A binder for this site on the ribonuclease VapC faced a problem of mixed chemistry: a largely helical surface where alanine, leucine and other nonpolar residues lay among acidic and basic side chains. Covering such a surface means displacing water without leaving buried polar groups unpaired.

Target sequence: MIVDTSALIAVLFAEKEASDFADLMAAQPARVSAANWVEATMVADGKRVAAGDRLDRLMGELGVTIEPVTETHARAARIAFRRYGRGSGSPARLNFGDCFAYALSATSGEPLLFKGVDFTHTDVLRAR

Starting minibinder, 64 residues: EPVVPSATMRRLREAARAQGKPEEFSEVIKIRIIVEQIGPAEAPDLVEKLRRLAREAMRELLGE

In silico complex, binder last:
């Protein structure tokens, strides 16, 4: 299962989705793109002092591993932005980080765990 | 005792998956998140009760 930044943040800060997302991450192996991991640590530190370090610990506990960004992933992310990014005409309006989450999911064939509606306007396989 | 250390959590995760009981591991994670949000100074009796529940779930999963 591939996890988006939004799913990691939801668990870390005990948002309303945290219980369901923790259940899904506990039930199966989970991976996050290195691009989304960096984004998630930046978002976490912006919300609370040292929350990026708490995220690293939480990921270690859940067994969420970091996947390096390869050229294959970067090319898939570039295609994702053309199809679903801002200015594409798609209602998905994927940002930079979303494109790497999409790319890892699409190239691996694994479902993506995310919060919100943006990815629902793509052909991504959904984990929930 | 503090909330379960990360090395023990990895062992618990693996044990829960092997037994087909991932929900029991997930409950330990949820308890850990709640305790981190409260902080021990805020509600010490509640934090201790939650820590006892987490320890009991761990013992069940590890067969201790």
């Amino acid at each position: 299962m591939i996890v988006d930044t939004s799913a990691l943040i939801a668990v870390l800060f005990a948002e309303k989705e945290a219980s369901d997302f923790a259940d899904l991450m506990a039930a199966q192996p989970a991976r996050v793109s290195a691009a989304n991991w960096v984004e998630a640590t930046m978002v976490a530190d912006g919300k609370r002092v040292a929350a990026g370090d708490r995220l690293d610990r939480l990921m270690g506990e859940l067994g969420v591993t970091i996947e390096p960004v390869t050229e294959t992933h970067a090319r898939a992310a570039r295609i994702a932005f053309r199809r679903y990014g801002r200015g594409s005409g798609s209602p998905a309006r994927l940002n930079f980080g979303d494109c790497f989450a999409y790319a890892l999911s699409a190239t691996s064939g694994e479902p993506l765990l995310f919060k919100g509606v943006d990815f629902t306007h793509t052909d991504v396989l959904r984990a929930r | 005792e503090p909330v379960v250390p990360s090395a023990t959590m990895r062992r618990l995760r693996e044990a829960a998956r092997a037994q087909g009981k991932p929900e029991e591991f997930s409950e330990v994670i949820k308890i850990r998140i709640i305790v981190e949000q409260i902080g021990p100074a805020e509600a010490p009796d509640l934090v201790e009760k939650l820590r006892r529940l987490a320890r009991e779930a761990m013992r069940e999963l590890l067969g201790e």

All complex structures, and the effects on binding inferred from them, were computed rather than measured. In each round a script changed the best binder so far, here called the template.

## Round 1: p.Ser26Ala

The first change, p.Ser26Ala, removed a hydroxyl from binder helix 2. The starting design could not be placed reliably on the target, so the serine's partners were unknown. The variant was predicted to grip less firmly than the template. It too lacked a dependable pose, leaving the result unexplained.

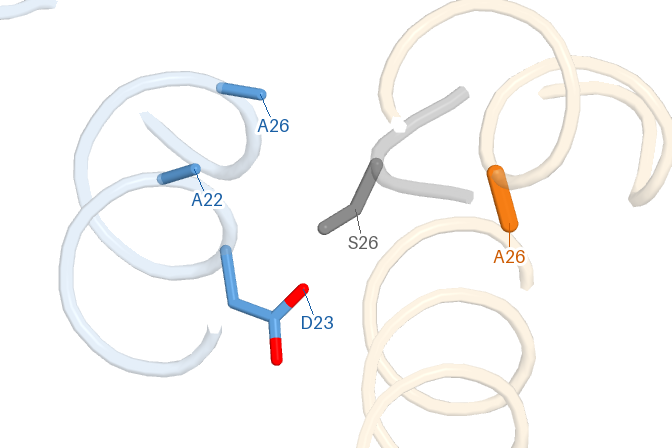
The p.Ser26Ala change, with the old side chain gray, the new one orange, and target Ala22, Asp23 and Ala26 blue. Dashes in these pictures mark polar contacts in a single prediction; the text counts only contacts that most of the models share.

## Round 2: p.Met9Arg and p.Phe25Arg

Arginines replaced binder Met9 in helix 1 and Phe25 in helix 2, neither of which had assignable contacts. The computed effect on binding was negative. Placement remained uncertain and offered no structural reason.

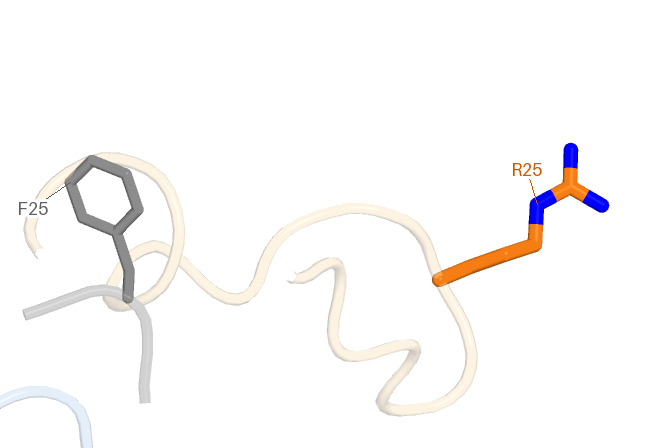
The p.Phe25Arg change, with the old binder laid onto the new pose and no target residue near enough to draw.

## Round 3: p.Glu36Ile and p.Gln37Lys

Binder Glu36 and Gln37, helix 2 neighbors with undefined partners, became isoleucine and lysine. Seemingly, the variant's modelled affinity was lower than the template's. Again there were no trustworthy contacts to interpret, and the starting design was kept.

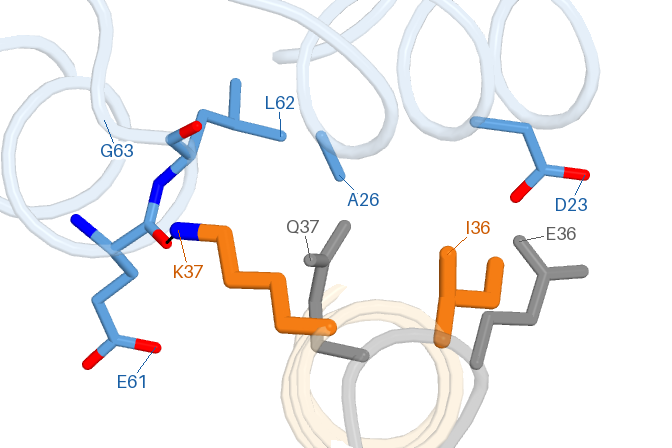
The p.Glu36Ile and p.Gln37Lys changes with target Asp23, Ala26, Glu61, Leu62 and Gly63, the old binder laid onto the new pose.

## Round 4: p.Arg32Glu

This change reversed the charge of binder Arg32 in helix 2, whose contacts were likewise unknown. The mutant was expected to bind more avidly than the template, and replaced it. A credible pose emerged, with binder Glu32 forming a salt bridge to target Arg57, although it also lay near the like-charged target Glu61. The bridge may have helped to orient the helix.

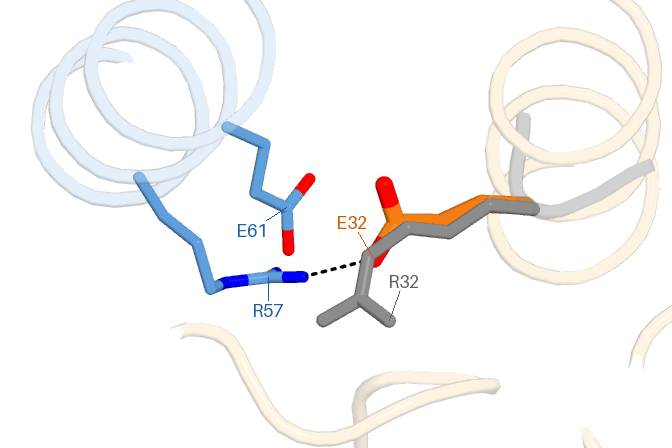
The p.Arg32Glu change with target Arg57 and Glu61.

## Round 5: p.Met9Leu and p.Arg13Met

In helix 1, leucine replaced binder Met9, which had rested against target Glu61. Methionine replaced binder Arg13, which had hydrogen-bonded to the backbone of target Gly60 and Glu61 and lain against target Leu62 and Gly63. The pair was judged a likely major setback for predicted binding. The defined pose vanished, plausibly because methionine's side chain cannot donate hydrogen bonds, though neither change was tested alone.

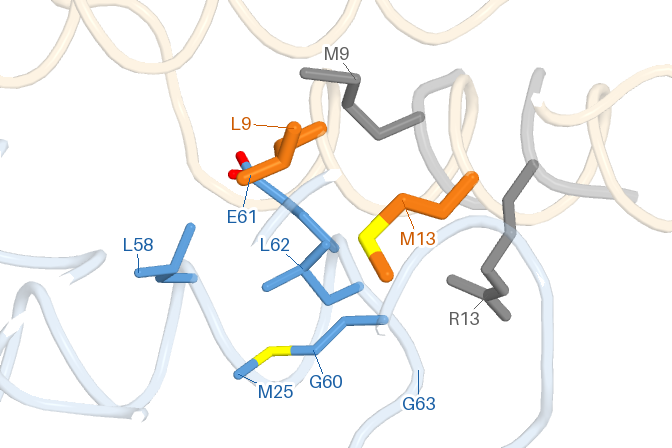
The p.Met9Leu and p.Arg13Met variant laid onto the earlier pose, with target Met25, Leu58 and Gly60 to Gly63.

## Round 6: p.Arg17Asn and p.Lys30Gln

Binder Arg17 in helix 1, hydrogen-bonded to the backbone of target Met25, Ala26 and Gln28, became asparagine. Binder Lys30 in helix 2, which had contacted target Ser19 and Ala22 and formed a salt bridge with target Asp23, became glutamine. With the template as the baseline, these changes sharply lowered predicted affinity. No reliable placement survived. Lost reach or charge at either position could have been responsible.

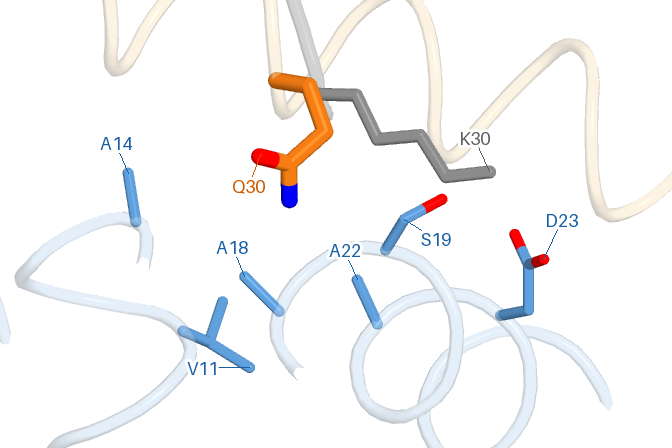
The p.Lys30Gln change with nearby target residues, including Ser19, Ala22 and Asp23.

## Round 7: p.Arg10Ile

Isoleucine replaced binder Arg10, a helix 1 residue without a persistent target partner. This yielded a binder predicted to grip more firmly, which became the template. Its Ile10 only grazed target Gly60 and Glu61, but its Ile29 now met target Leu58. Binder Arg13 lost contact with target Gly63, as did binder Arg17 with the backbone of target Gln28. The benefit may thus have been indirect, through a reseating that favored nonpolar packing.

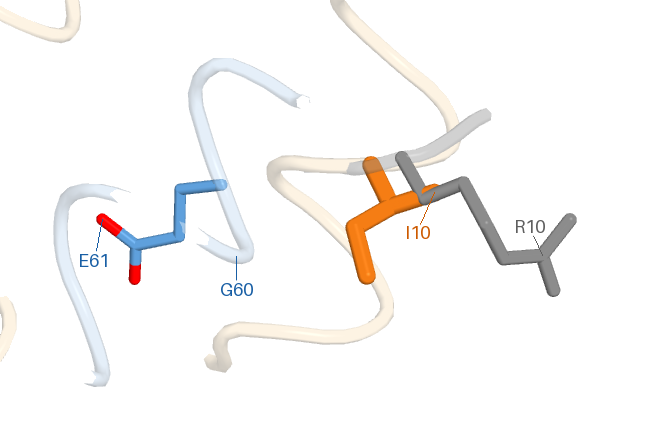
The p.Arg10Ile change with target Gly60 and Glu61.

## Round 8: p.Ile33Leu

Binder Ile33 in helix 2, nestled against target Val11 and Ala14, became its isomer leucine. The modelled effect on binding was negative. Leucine kept only target Val11, and despite gains elsewhere, binder Glu32 and Glu36 lost their respective links to target Arg57 and Arg48. The branching of the side chain apparently mattered as well as its hydrophobicity.

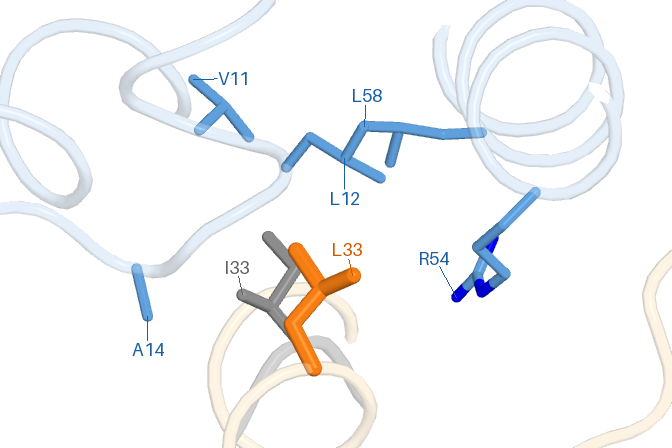
The p.Ile33Leu change with target Val11, Leu12, Ala14, Arg54 and Leu58.

## Round 9: p.Ile33Trp and p.Gln37Trp

Tryptophans replaced binder Ile33, the partner of target Val11 and Ala14, and binder Gln37, which had leaned on target Phe13 and hydrogen-bonded to target Arg48. The variant's computed affinity appeared far lower than the template's. It could not be placed with confidence, suggesting that two bulky rings on successive helical turns were more than this surface could accommodate.

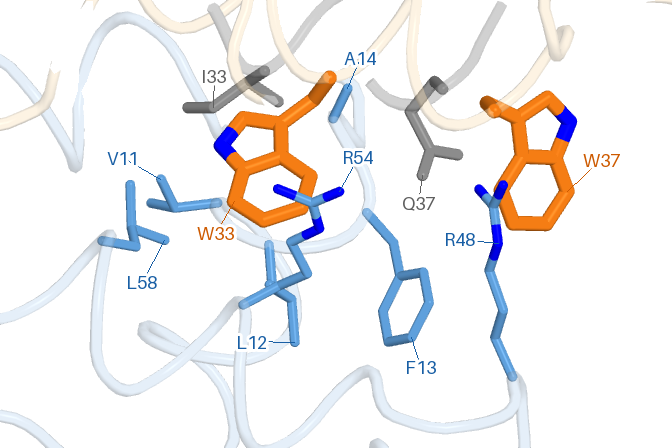
The p.Ile33Trp and p.Gln37Trp changes with target Val11 to Ala14, Arg48, Arg54 and Leu58.

## Round 10: p.Ser26Ala and p.Glu48Arg

Binder Ser26, by now hydrogen-bonded to target Asp23, again became alanine, while binder Glu48 in helix 3, which had no lasting target contact, became arginine. The mutant was expected to bind more avidly than the template, and both changes were retained. The alanine brushed target Ala22, Asp23 and Ala26, and the arginine found no regular partner, so contacts did not explain the gain. Since p.Ser26Ala alone had fared worse in round 1, either the altered background or p.Glu48Arg may have made the difference.

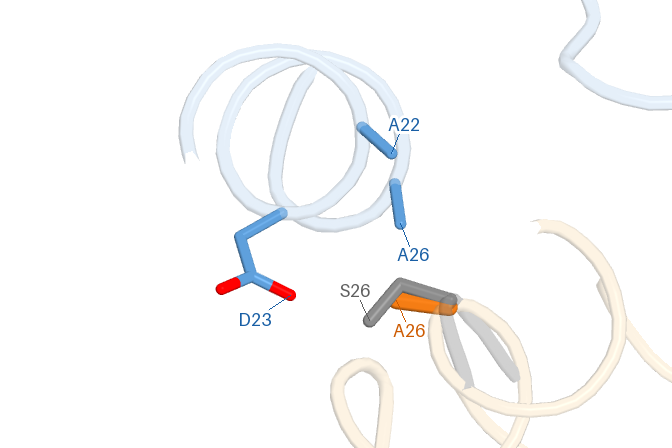
The p.Ser26Ala change with target Ala22, Asp23 and Ala26.

## Round 11: p.Glu24Val and p.Glu32Arg

In helix 2, valine replaced binder Glu24, which had no consistent target partner, and arginine returned at position 32. Binder Glu32 had by then lost its salt bridge but still lay near target Glu61. The pair was predicted to be a large improvement and was carried forward.

Binder Arg32 paired with target Glu61, despite the nearby positive charge of target Arg57, while binder Val24 made no stable contact. Binder Ile10, Arg13 and Arg17 gained contacts with target Gly60, Gly63 and the Leu62 backbone, respectively. Turning repulsion into attraction may have helped, but round 4 had favored the opposite exchange, so the background or the valine probably mattered too.

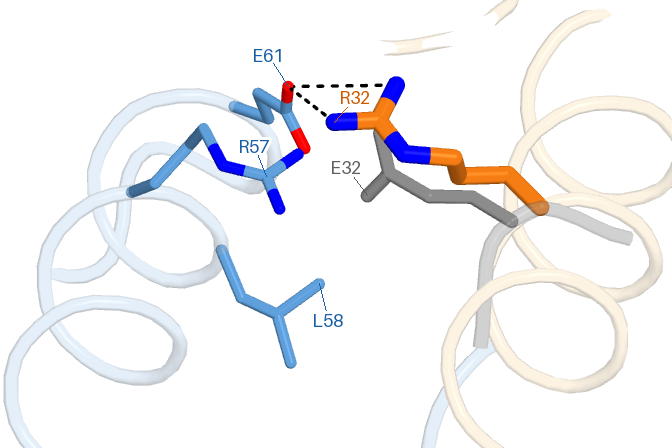
The p.Glu32Arg change with target Arg57, Leu58 and Glu61.

## Round 12: p.Arg13Thr

Threonine replaced binder Arg13, which had engaged target Gly60 to Gly63 through backbone hydrogen bonds and packing. Relative to the template, the change lowered predicted affinity. Threonine merely skimmed target Glu61 and Leu62. It was presumably too short to reach the backbone at this helix end, where exposed carbonyls suit an arginine.

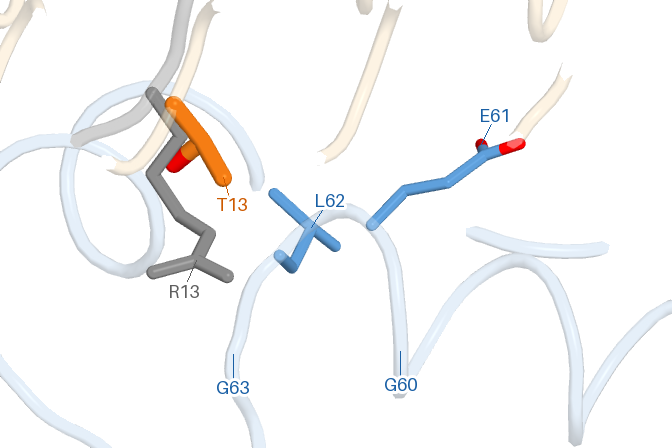
The p.Arg13Thr change with target Gly60 to Gly63.

## Round 13: p.Pro2Lys and p.Phe25Val

Binder Pro2, a loop residue lying against target Arg57, became lysine, and binder Phe25, which had covered target Ala26, became valine. The resulting binder was predicted to grip far less firmly than the template. Neither new residue held a target contact, and binder Ile29 slid from target Leu58 to Glu61. Lysine may have been repelled by the arginine, or valine may have lacked the ring's reach.

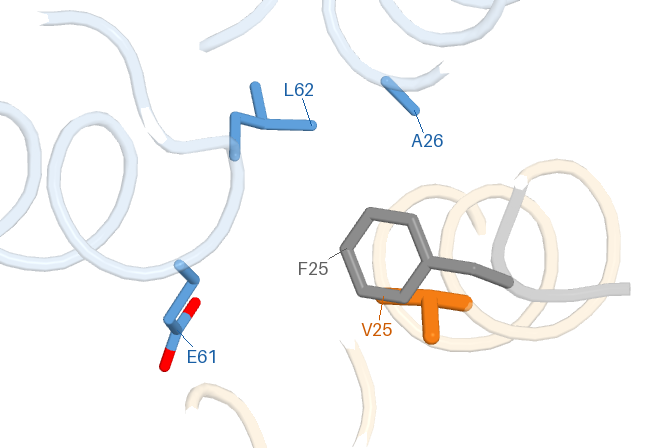
The p.Phe25Val change with target Ala26, Glu61 and Leu62.

## Round 14: p.Phe25Asp and p.Glu36Asp

Aspartates replaced binder Phe25, the partner of target Ala26, and binder Glu36, then salt-bridged to target Arg57. The computed effect on binding was strongly negative. The pose became uncertain, perhaps because a charge now faced a nonpolar patch, or because the shorter acid at position 36 could not maintain the bridge.

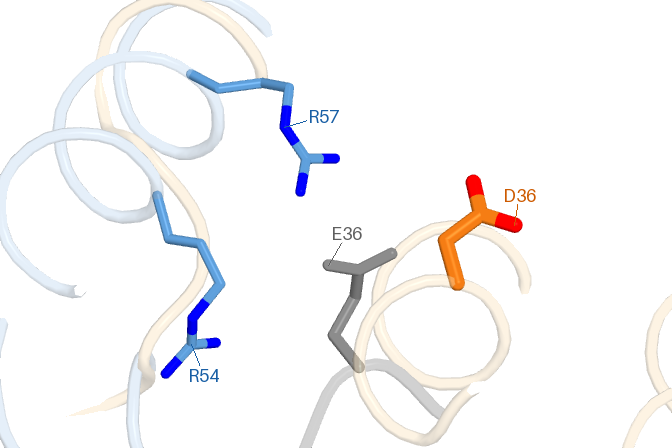
The p.Glu36Asp change with target Arg54 and Arg57, the variant laid onto the earlier pose.

## Round 15: p.Ala26Arg

Arginine replaced binder Ala26, which had lightly touched target Asp23 and Ala26. Seemingly, the variant's modelled affinity was much lower than the template's. The arginine gained a salt bridge with target Asp23, but binder Arg17 lost its backbone hydrogen bonds to target Met25, Ala26 and Gln28. The added bulk probably displaced a network worth more than the new ion pair.

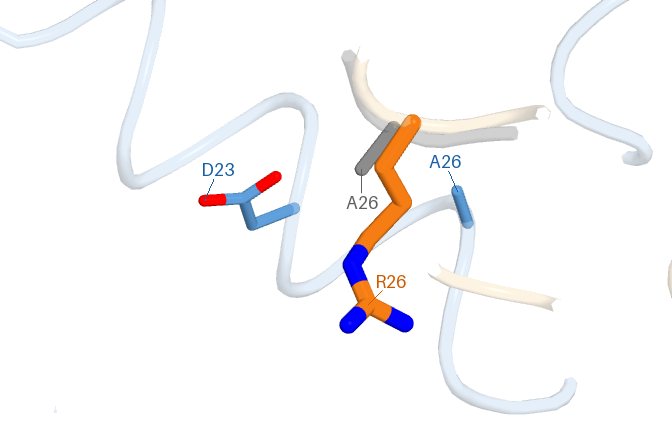
The p.Ala26Arg change with target Asp23 and Ala26.

## Round 16: p.Pro22Gln

Binder Pro22, set against target Ala27 early in binder helix 2, became glutamine. The mutant was expected to bind far less avidly than the template. Glutamine reached both target Ala26 and Ala27, yet binder Ile10 and Arg13 lost their links to target Gly60, and binder Arg17 its bond to target Met25. Proline's rigidity may have helped to hold the two binder helices in register.

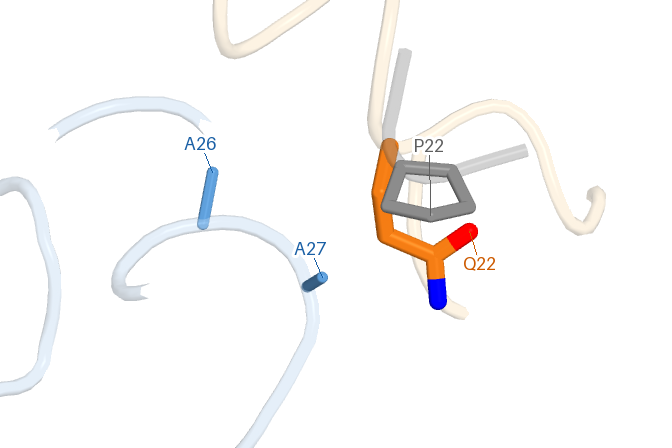
The p.Pro22Gln change with target Ala26 and Ala27.

## The resulting design

The best design was that of round 11, which differed from the start by p.Arg10Ile, p.Glu24Val, p.Ser26Ala and p.Glu48Arg. It had a confidently modelled interface and far better predicted binding than the start.

Final sequence: EPVVPSATMIRLREAARAQGKPEVFAEVIKIRIIVEQIGPAEAPDLVRKLRRLAREAMRELLGE

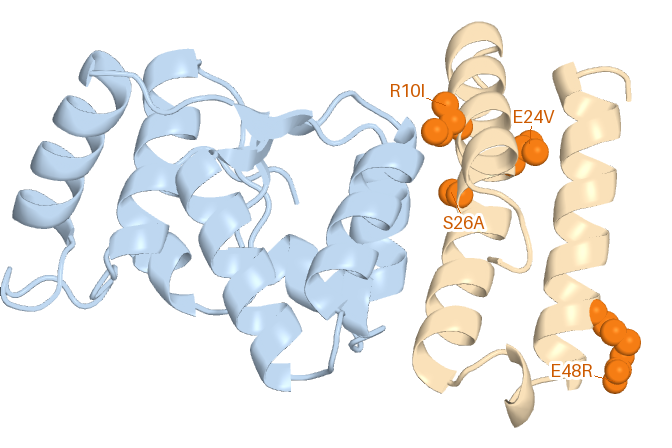
The final complex, with the target pale blue, the binder pale orange and side chains that differ from the start as orange spheres.

The predictions favored long hydrogen-bond donors on binder helix 1, with Arg13 and Arg17 reaching the target backbone at two helix ends. On helix 2 they favored well-fitted nonpolar residues: binder Pro22 and Phe25 over target Ala27 and Ala26, binder Ile29 against target Leu58 and Leu62, and binder Ile33 against target Val11, Ala14 and Leu58. Around these, binder Lys30, Arg32, Glu36 and Gln37 complemented target Asp23, Glu61, Arg57 and Arg48, respectively, although the preferred charge at position 32 remained unsettled.

Isoleucine was preferred to arginine at binder position 10, as was a small residue at 26. The models disfavored shortening Arg13 or replacing Pro22 or Ile33, along with paired changes that removed Arg17 or Phe25. They also weighed against buying a new local contact at the cost of the hydrogen bonds between the binder's arginines and the target backbone.